# Nanobody mutations at the interface with a FeoA-like protein

The target is a bacterial ferrous iron transporter FeoA-like domain-containing protein.

Target sequence: MTLADLKVGNRARIVELAGEDETVERLMEMGLTEGTEFSLVRFAPLGDPLEIKTRGYHLSLRKADAANIKVEPING

Starting nanobody, numbered sequentially along the chain: EVQLVESGGGLVQAGGSLRLFCAASGFTSDDFLTSWLRQAPGKRREWVALISYDGSAYYADSVKDRFTISRDNAKNTVSLQMNSLKPEDTAIYFCARHDTDGLYVIFDAIRYWGQGTQVTVSS

Folding the sequences together gives this model.
């Protein structure tokens, strides 16, 4: 599943960064690497972009970019 | 002109220490999110550390407990103290600064990037 498939309140862990090299480099620059845990905080009123919280900051992502981030849910 | 300049690199023996600096000029806002990355020859660039707007620091597992990132807003610098250096730490080190919109990092926002500073750790 991807980050784009999550719902508000879900917690998850990054398992793979897919997509173009530039997209992957940007994610890595922000510390969004394999094994990183995060929570999905909200969707904008029209459902895009979405907001996650990780590593002490909030990140606004478009769903198209979030679909490049493979995740596994964290139960609890 | 907006600039990021890395410095402090050099040649050091294994077990030694270096302190890198990321100096920012031309920015009109305080630093929100600054990252250190590194790239060894023939390898992909990898994330090393970051410091968030509230001063919280986060590290890659490979450098945790050996490296310390810090910020000095008065000097508009971010530094990376590297202790217990190993040959596998040999790389060009880059800093990157990310633009924000209020309290959020925006993925597509403009980012700023330095030229890099070489760190070489001999055995």
């Amino acid at each position: 599943m991807t980050l784009a498939d999550l719902k508000v309140g879900n917690r998850a862990r990054i398992v793979e960064l897919a997509g173009e090299d530039e997209t992957v480099e940007r994610l890595m620059e922000m510390g969004l690497t394999e094994g990183t845990e995060f929570s999905l905080v909200r969707f904008a009123p029209l459902g895009d972009p979405l907001e996650i919280k990780t590593r002490g900051y909030h990140l606004s992502l478009r769903k198209a970019d979030a679909a490049n981030i493979k995740v596994e849910p964290i139960n609890g | 002109e907006v600039q990021l300049v890395e410095s402090g690199g050099g040649l050091v023996q294994a077990g030694g220490s270096l302190r890198l600096f990321c100096a920012a000029s031309g920015f009109t806002s305080d630093d929100f999110l600054t990252s250190w990355l590194r790239q060894a020859p023939g390898k992909r660039r990898e994330w090393v550390a970051l410091i968030s707007y509230d001063g919280s620091a986060y590290y890659a597992d490979s450098v945790k407990d050996r490296f310390t990132i810090s910020r000095d807003n008065a000097k508009n610098t971010v530094s990376l103290q590297m202790n217990s250096l190993k040959p596998e730490d040999t790389a060009i080190y880059f800093c990157a600064r990310h633009d924000t919109d209020g309290l959020y990092v925006i993925f597509d926002a403009i980012r700023y990037w330095g030229q890099g500073t070489q760190v070489t750790v001999s055995s």

All structures and outcomes here are computed predictions, not measurements.

## Binder loops facing target Glu29 and Arg55 to His58

Y58Q+R111K in the binder is expected to lower affinity. In the starting design, binder Tyr58 rests against target Arg55 and Gly56, while binder Arg111 forms salt bridges with target Glu22 and Glu29. The variant cannot be placed reliably, and neither mutation can be blamed alone. The starting sequence remains the working design.

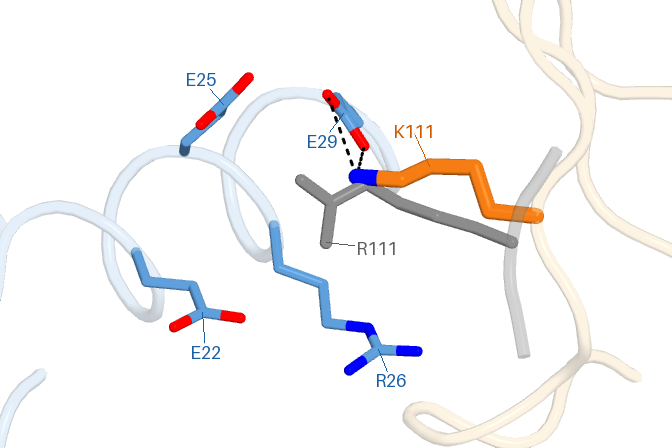
R111K beside target Glu22, Glu25, Arg26 and Glu29, with the old side chain gray, the new one orange and target residues blue. Each close-up shows one of several predicted models, with close polar atoms joined by dashes; some don't hold up in repeat predictions, and the text doesn't count them.

The Y104F variant of the working design is predicted to bind neither more strongly nor more weakly. Both rings lie against target Glu51 and His58, suggesting that the hydroxyl adds little. Tyr104 stays.

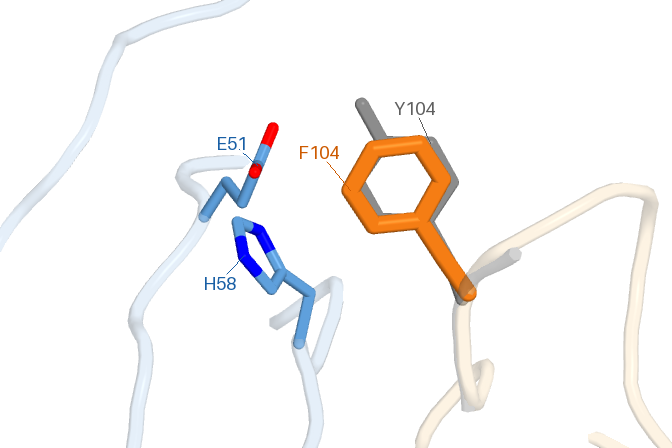
Y104F beside target Glu51 and His58.

For S52K, the prediction is probably no real difference in affinity. Serine's hydrogen bond to the target Arg55 backbone gives way to lysine packing against target Tyr57. Nearby contacts also shift, and the exchanges may balance. Ser52 is retained.

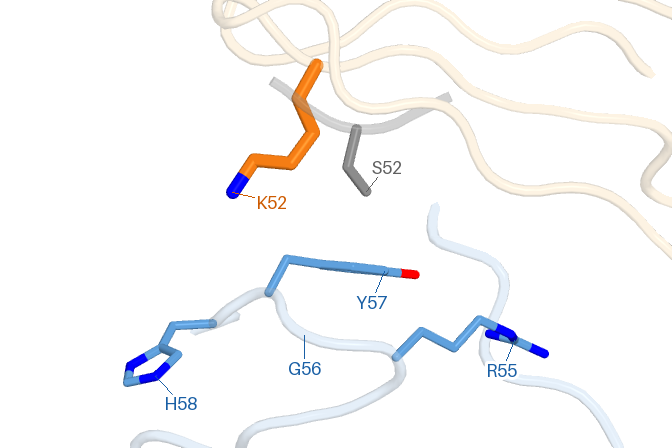
S52K with target Arg55, Gly56, Tyr57 and His58.

L33Q+R111H is computed to be affinity-reducing and is dropped. It replaces the leucine touching target Tyr57 and the arginine bridging target Glu22 and Glu29, and no reliable binding mode emerges. Both double mutants so far remove binder Arg111, which suggests, without proving, that its long, charged side chain matters.

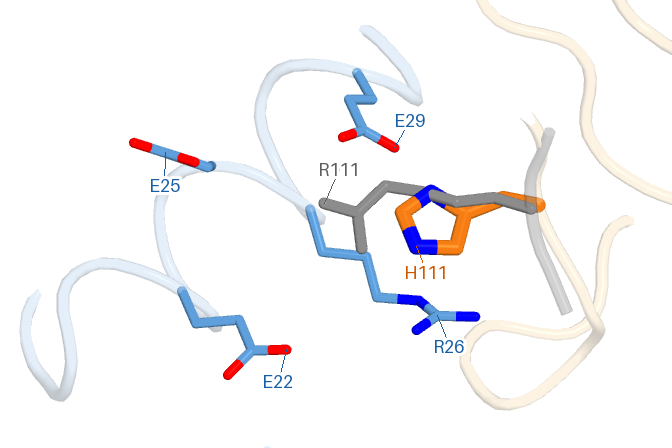
R111H near target Glu22, Glu25, Arg26 and Glu29.

## CDR3 and its neighbors around target Met30

With V105I+D108Q, the binder is predicted to hold the target just as firmly. Binder Ile105 keeps valine's packing and its backbone hydrogen bonds to target His58 and Ser60. At binder position 108, a salt bridge to target Arg62 disappears, but a hydrogen bond replaces likely repulsion from target Asp65, perhaps compensating. Neither mutation is kept.

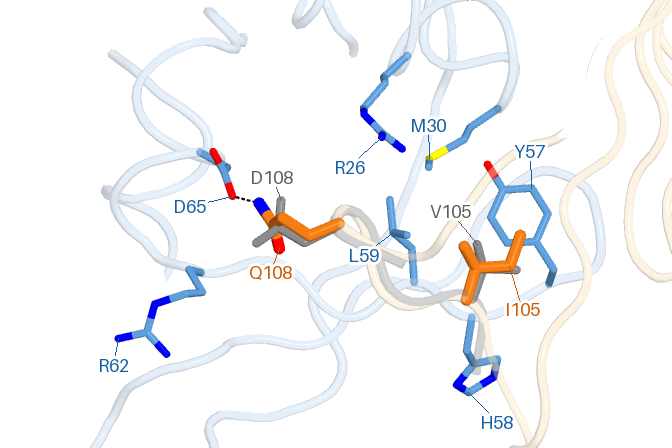
V105I+D108Q with target Met30, Tyr57, His58, Leu59, Arg62 and Asp65.

L50S is expected to leave affinity intact. Binder Leu50 only grazes the target, whereas serine hydrogen-bonds to the target Glu29 backbone. Binder Ser35 loses its own bond to that backbone, so one bond may simply replace another. Leu50 stays.

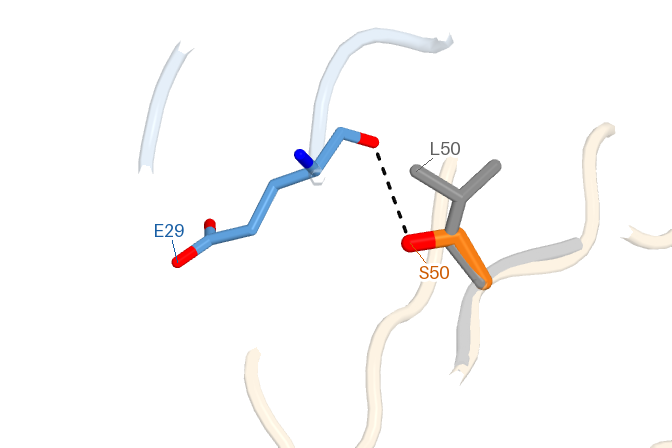
L50S near target Glu29, with the old binder laid onto the new pose.

The H98Y variant is modelled as neither a stronger nor a weaker binder. Tyrosine keeps histidine's contact with target Met30 and hydrogen-bonds to target Glu29, but binder Tyr58 loses its bond to the target Gly56 backbone. The working design is unchanged.

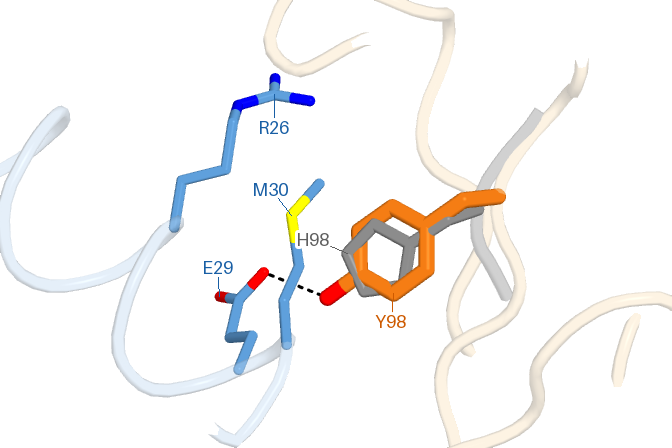
H98Y beside target Arg26, Glu29 and Met30.

For F107L, the prediction is probably a gain in affinity. Leucine gives up the ring's packing against target Thr23 and Arg26, but still meets target Leu27, Met30, Leu61 and Asp65 and keeps the backbone hydrogen bonds. Elsewhere, binder Arg45 gains a salt bridge to target Glu25. The smaller side chain may settle better into this largely hydrophobic patch. F107L enters the working design.

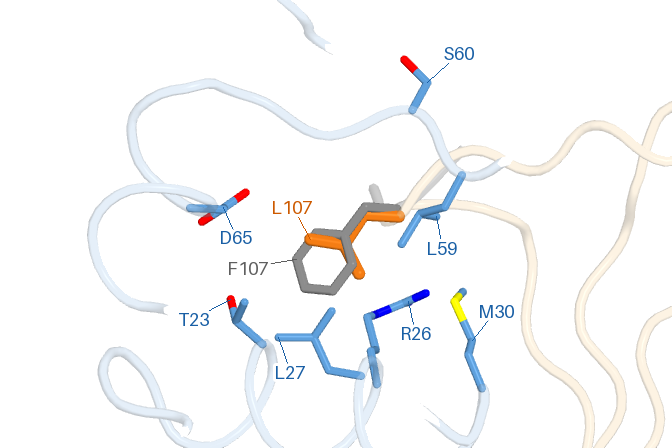
F107L among target Thr23, Arg26, Leu27, Met30, Ser60 and Asp65.

T34M is computed to be affinity-reducing and is not kept. Neither threonine nor methionine contacts the target consistently, so any effect is probably indirect. Binder Arg111 loses its salt bridge to target Glu22, possibly because the bulkier residue shifts the surrounding loops.

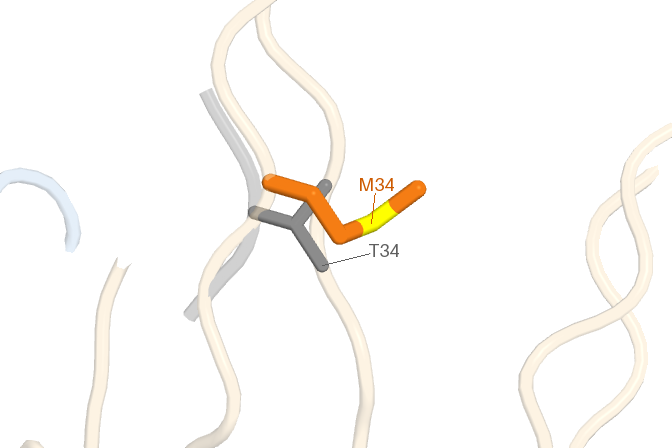
T34M, with no target residue close enough to be drawn.

With A109G, the binder is predicted to hold the target equally firmly. The hydrogen bond to target Arg26 comes from the binder backbone and survives removal of the methyl group. Ala109 stays.

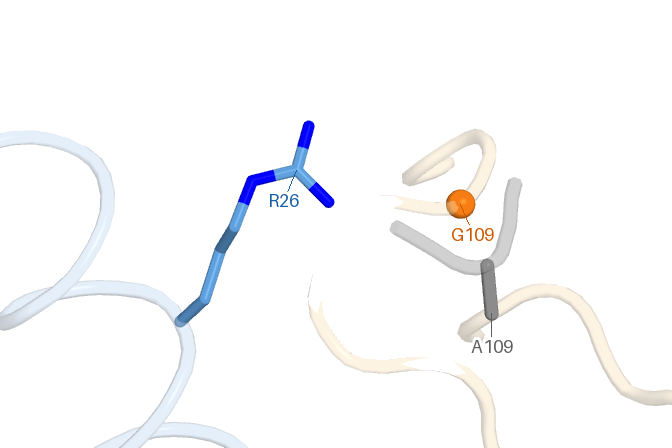
A109G beside target Arg26.

## CDR2 and target Arg55

Y58S is expected to raise affinity and is carried forward. Both residues touch target Arg55, so that contact does not explain the gain. Binder Leu50 and Tyr53 newly pack against target Arg55 and Tyr57, respectively, suggesting that CDR2 fits this surface better with serine.

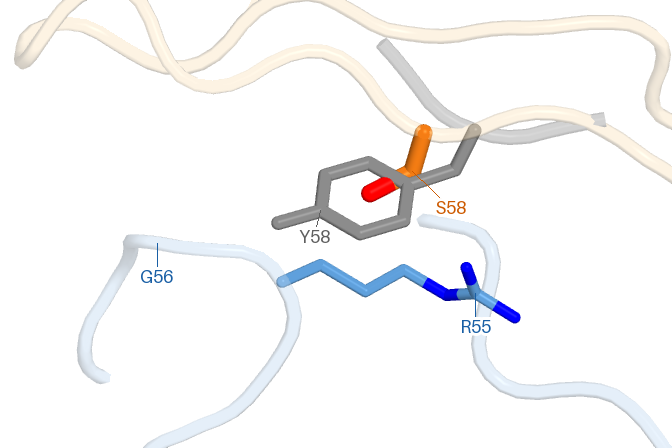
Y58S next to target Arg55 and Gly56.

The L50D variant of the updated working design is predicted to be the weaker binder. Aspartate trades packing against target Met30 and Arg55 for a salt bridge to that arginine, while binder Ser35 and Ser52 lose hydrogen bonds to the target backbone. Since serine is tolerated here in an earlier design, the cost may lie in partly burying a charge. Leu50 is retained.

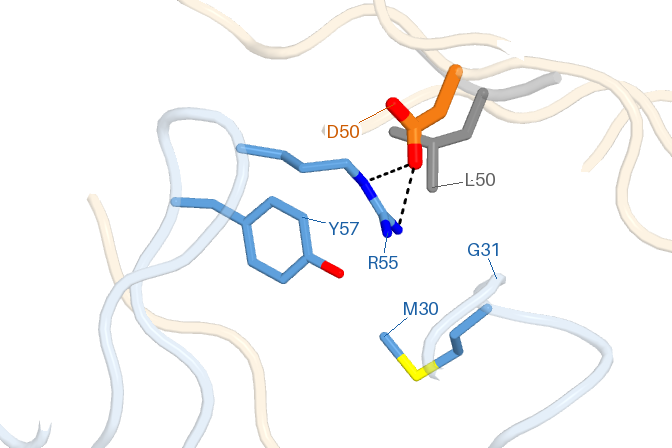
L50D with target Met30, Gly31, Arg55 and Tyr57.

For S58A, the prediction is probably a loss in affinity. Alanine still touches target Arg55, so the contacts offer no explanation, although the missing hydroxyl suggests a polar role for serine. Ser58 stays.

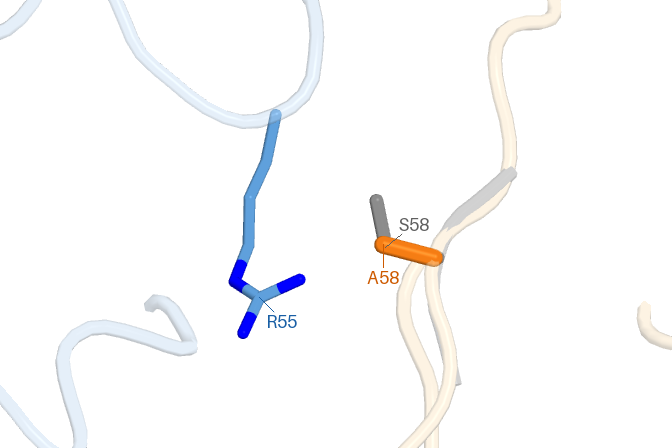
S58A beside target Arg55.

## CDR3 along the target strand and helix

Y104V is computed to be affinity-neutral and is not adopted. Valine keeps tyrosine's contacts with target His58 and Ser60 and adds target Glu51 and Leu59. Touching more residues does not by itself improve the prediction.

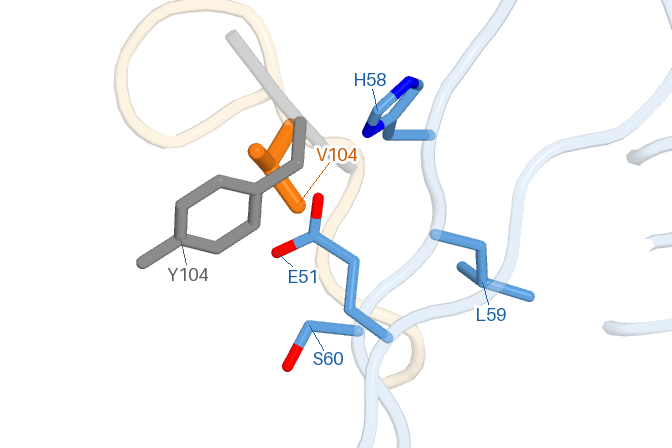
Y104V against target Glu51, His58, Leu59 and Ser60.

With H98R+D108G, the binder is predicted to hold the target more firmly. Binder Arg98 stays against target Met30 and forms a salt bridge with target Glu29, despite the like charge of target Arg26 nearby. Binder Gly108 gives up the salt bridge to target Arg62. The new charge pair may outweigh the lost one, but the individual contributions are unresolved. Both mutations are kept.

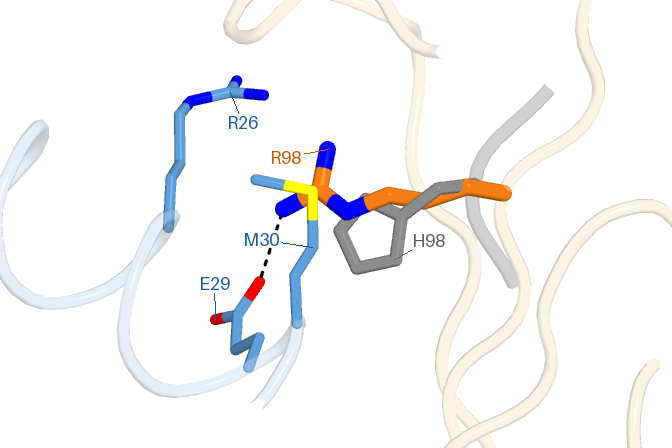
H98R near target Arg26, Glu29 and Met30.

L103G+Y104V is expected to raise affinity, and both mutations join the working design. Binder position 103 only brushes target His58 before and after, while Val104 again adds target Glu51 and Leu59. Binder Tyr53 gains a hydrogen bond to the target His58 backbone. Because Y104V alone is neutral in the earlier background, the gain may reflect glycine's flexibility or an interplay among the CDR3 mutations.

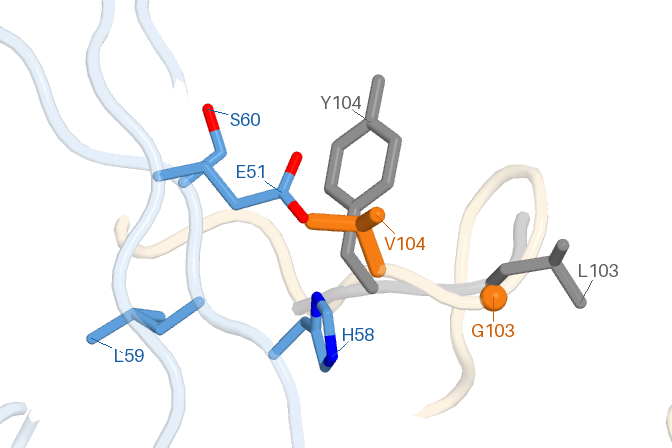
L103G+Y104V with target Glu51, His58, Leu59 and Ser60.

## The interface as a whole

The best design carries Y58S+H98R+L103G+Y104V+F107L+D108G. It is predicted to bind far better than the starting nanobody, and its interface is modelled with confidence.

Final sequence: EVQLVESGGGLVQAGGSLRLFCAASGFTSDDFLTSWLRQAPGKRREWVALISYDGSASYADSVKDRFTISRDNAKNTVSLQMNSLKPEDTAIYFCARRDTDGGVVILGAIRYWGQGTQVTVSS

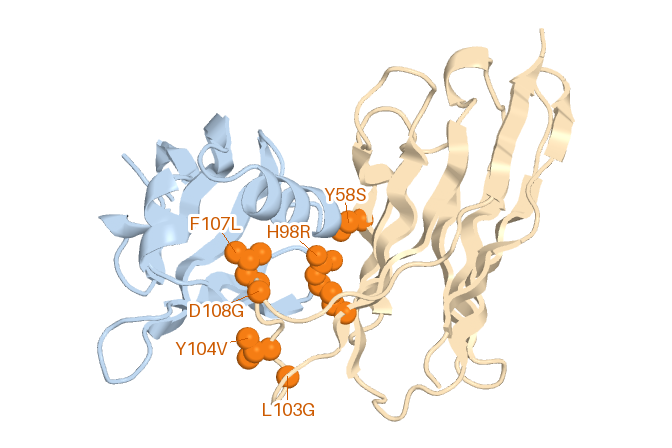
The final complex, with the target pale blue, the binder pale orange and side chains that differ from the start as orange spheres.

The predictions favor positive binder side chains facing the target's acidic helix: Arg111 at Glu22 and Glu29, Arg98 at Glu29, and Arg45 at Glu25. They also favor a CDR3 whose backbone pairs with target His58 and Ser60 through binder positions 105 and 107. Leucine is preferred over phenylalanine at 107, while 105 accepts valine or isoleucine and 104 accepts valine or an aromatic ring. The glycines at 103 and 108 are supported only in combination with other mutations.

Around target Arg55 and Tyr57, the favored binder has a small, polar serine at 58, which hydrogen-bonds to Arg55 in the final model, and an uncharged residue at 50. The changes to avoid in the binder are aspartate at 50, alanine in place of Ser58, methionine at 34 and, less certainly, replacement of Arg111.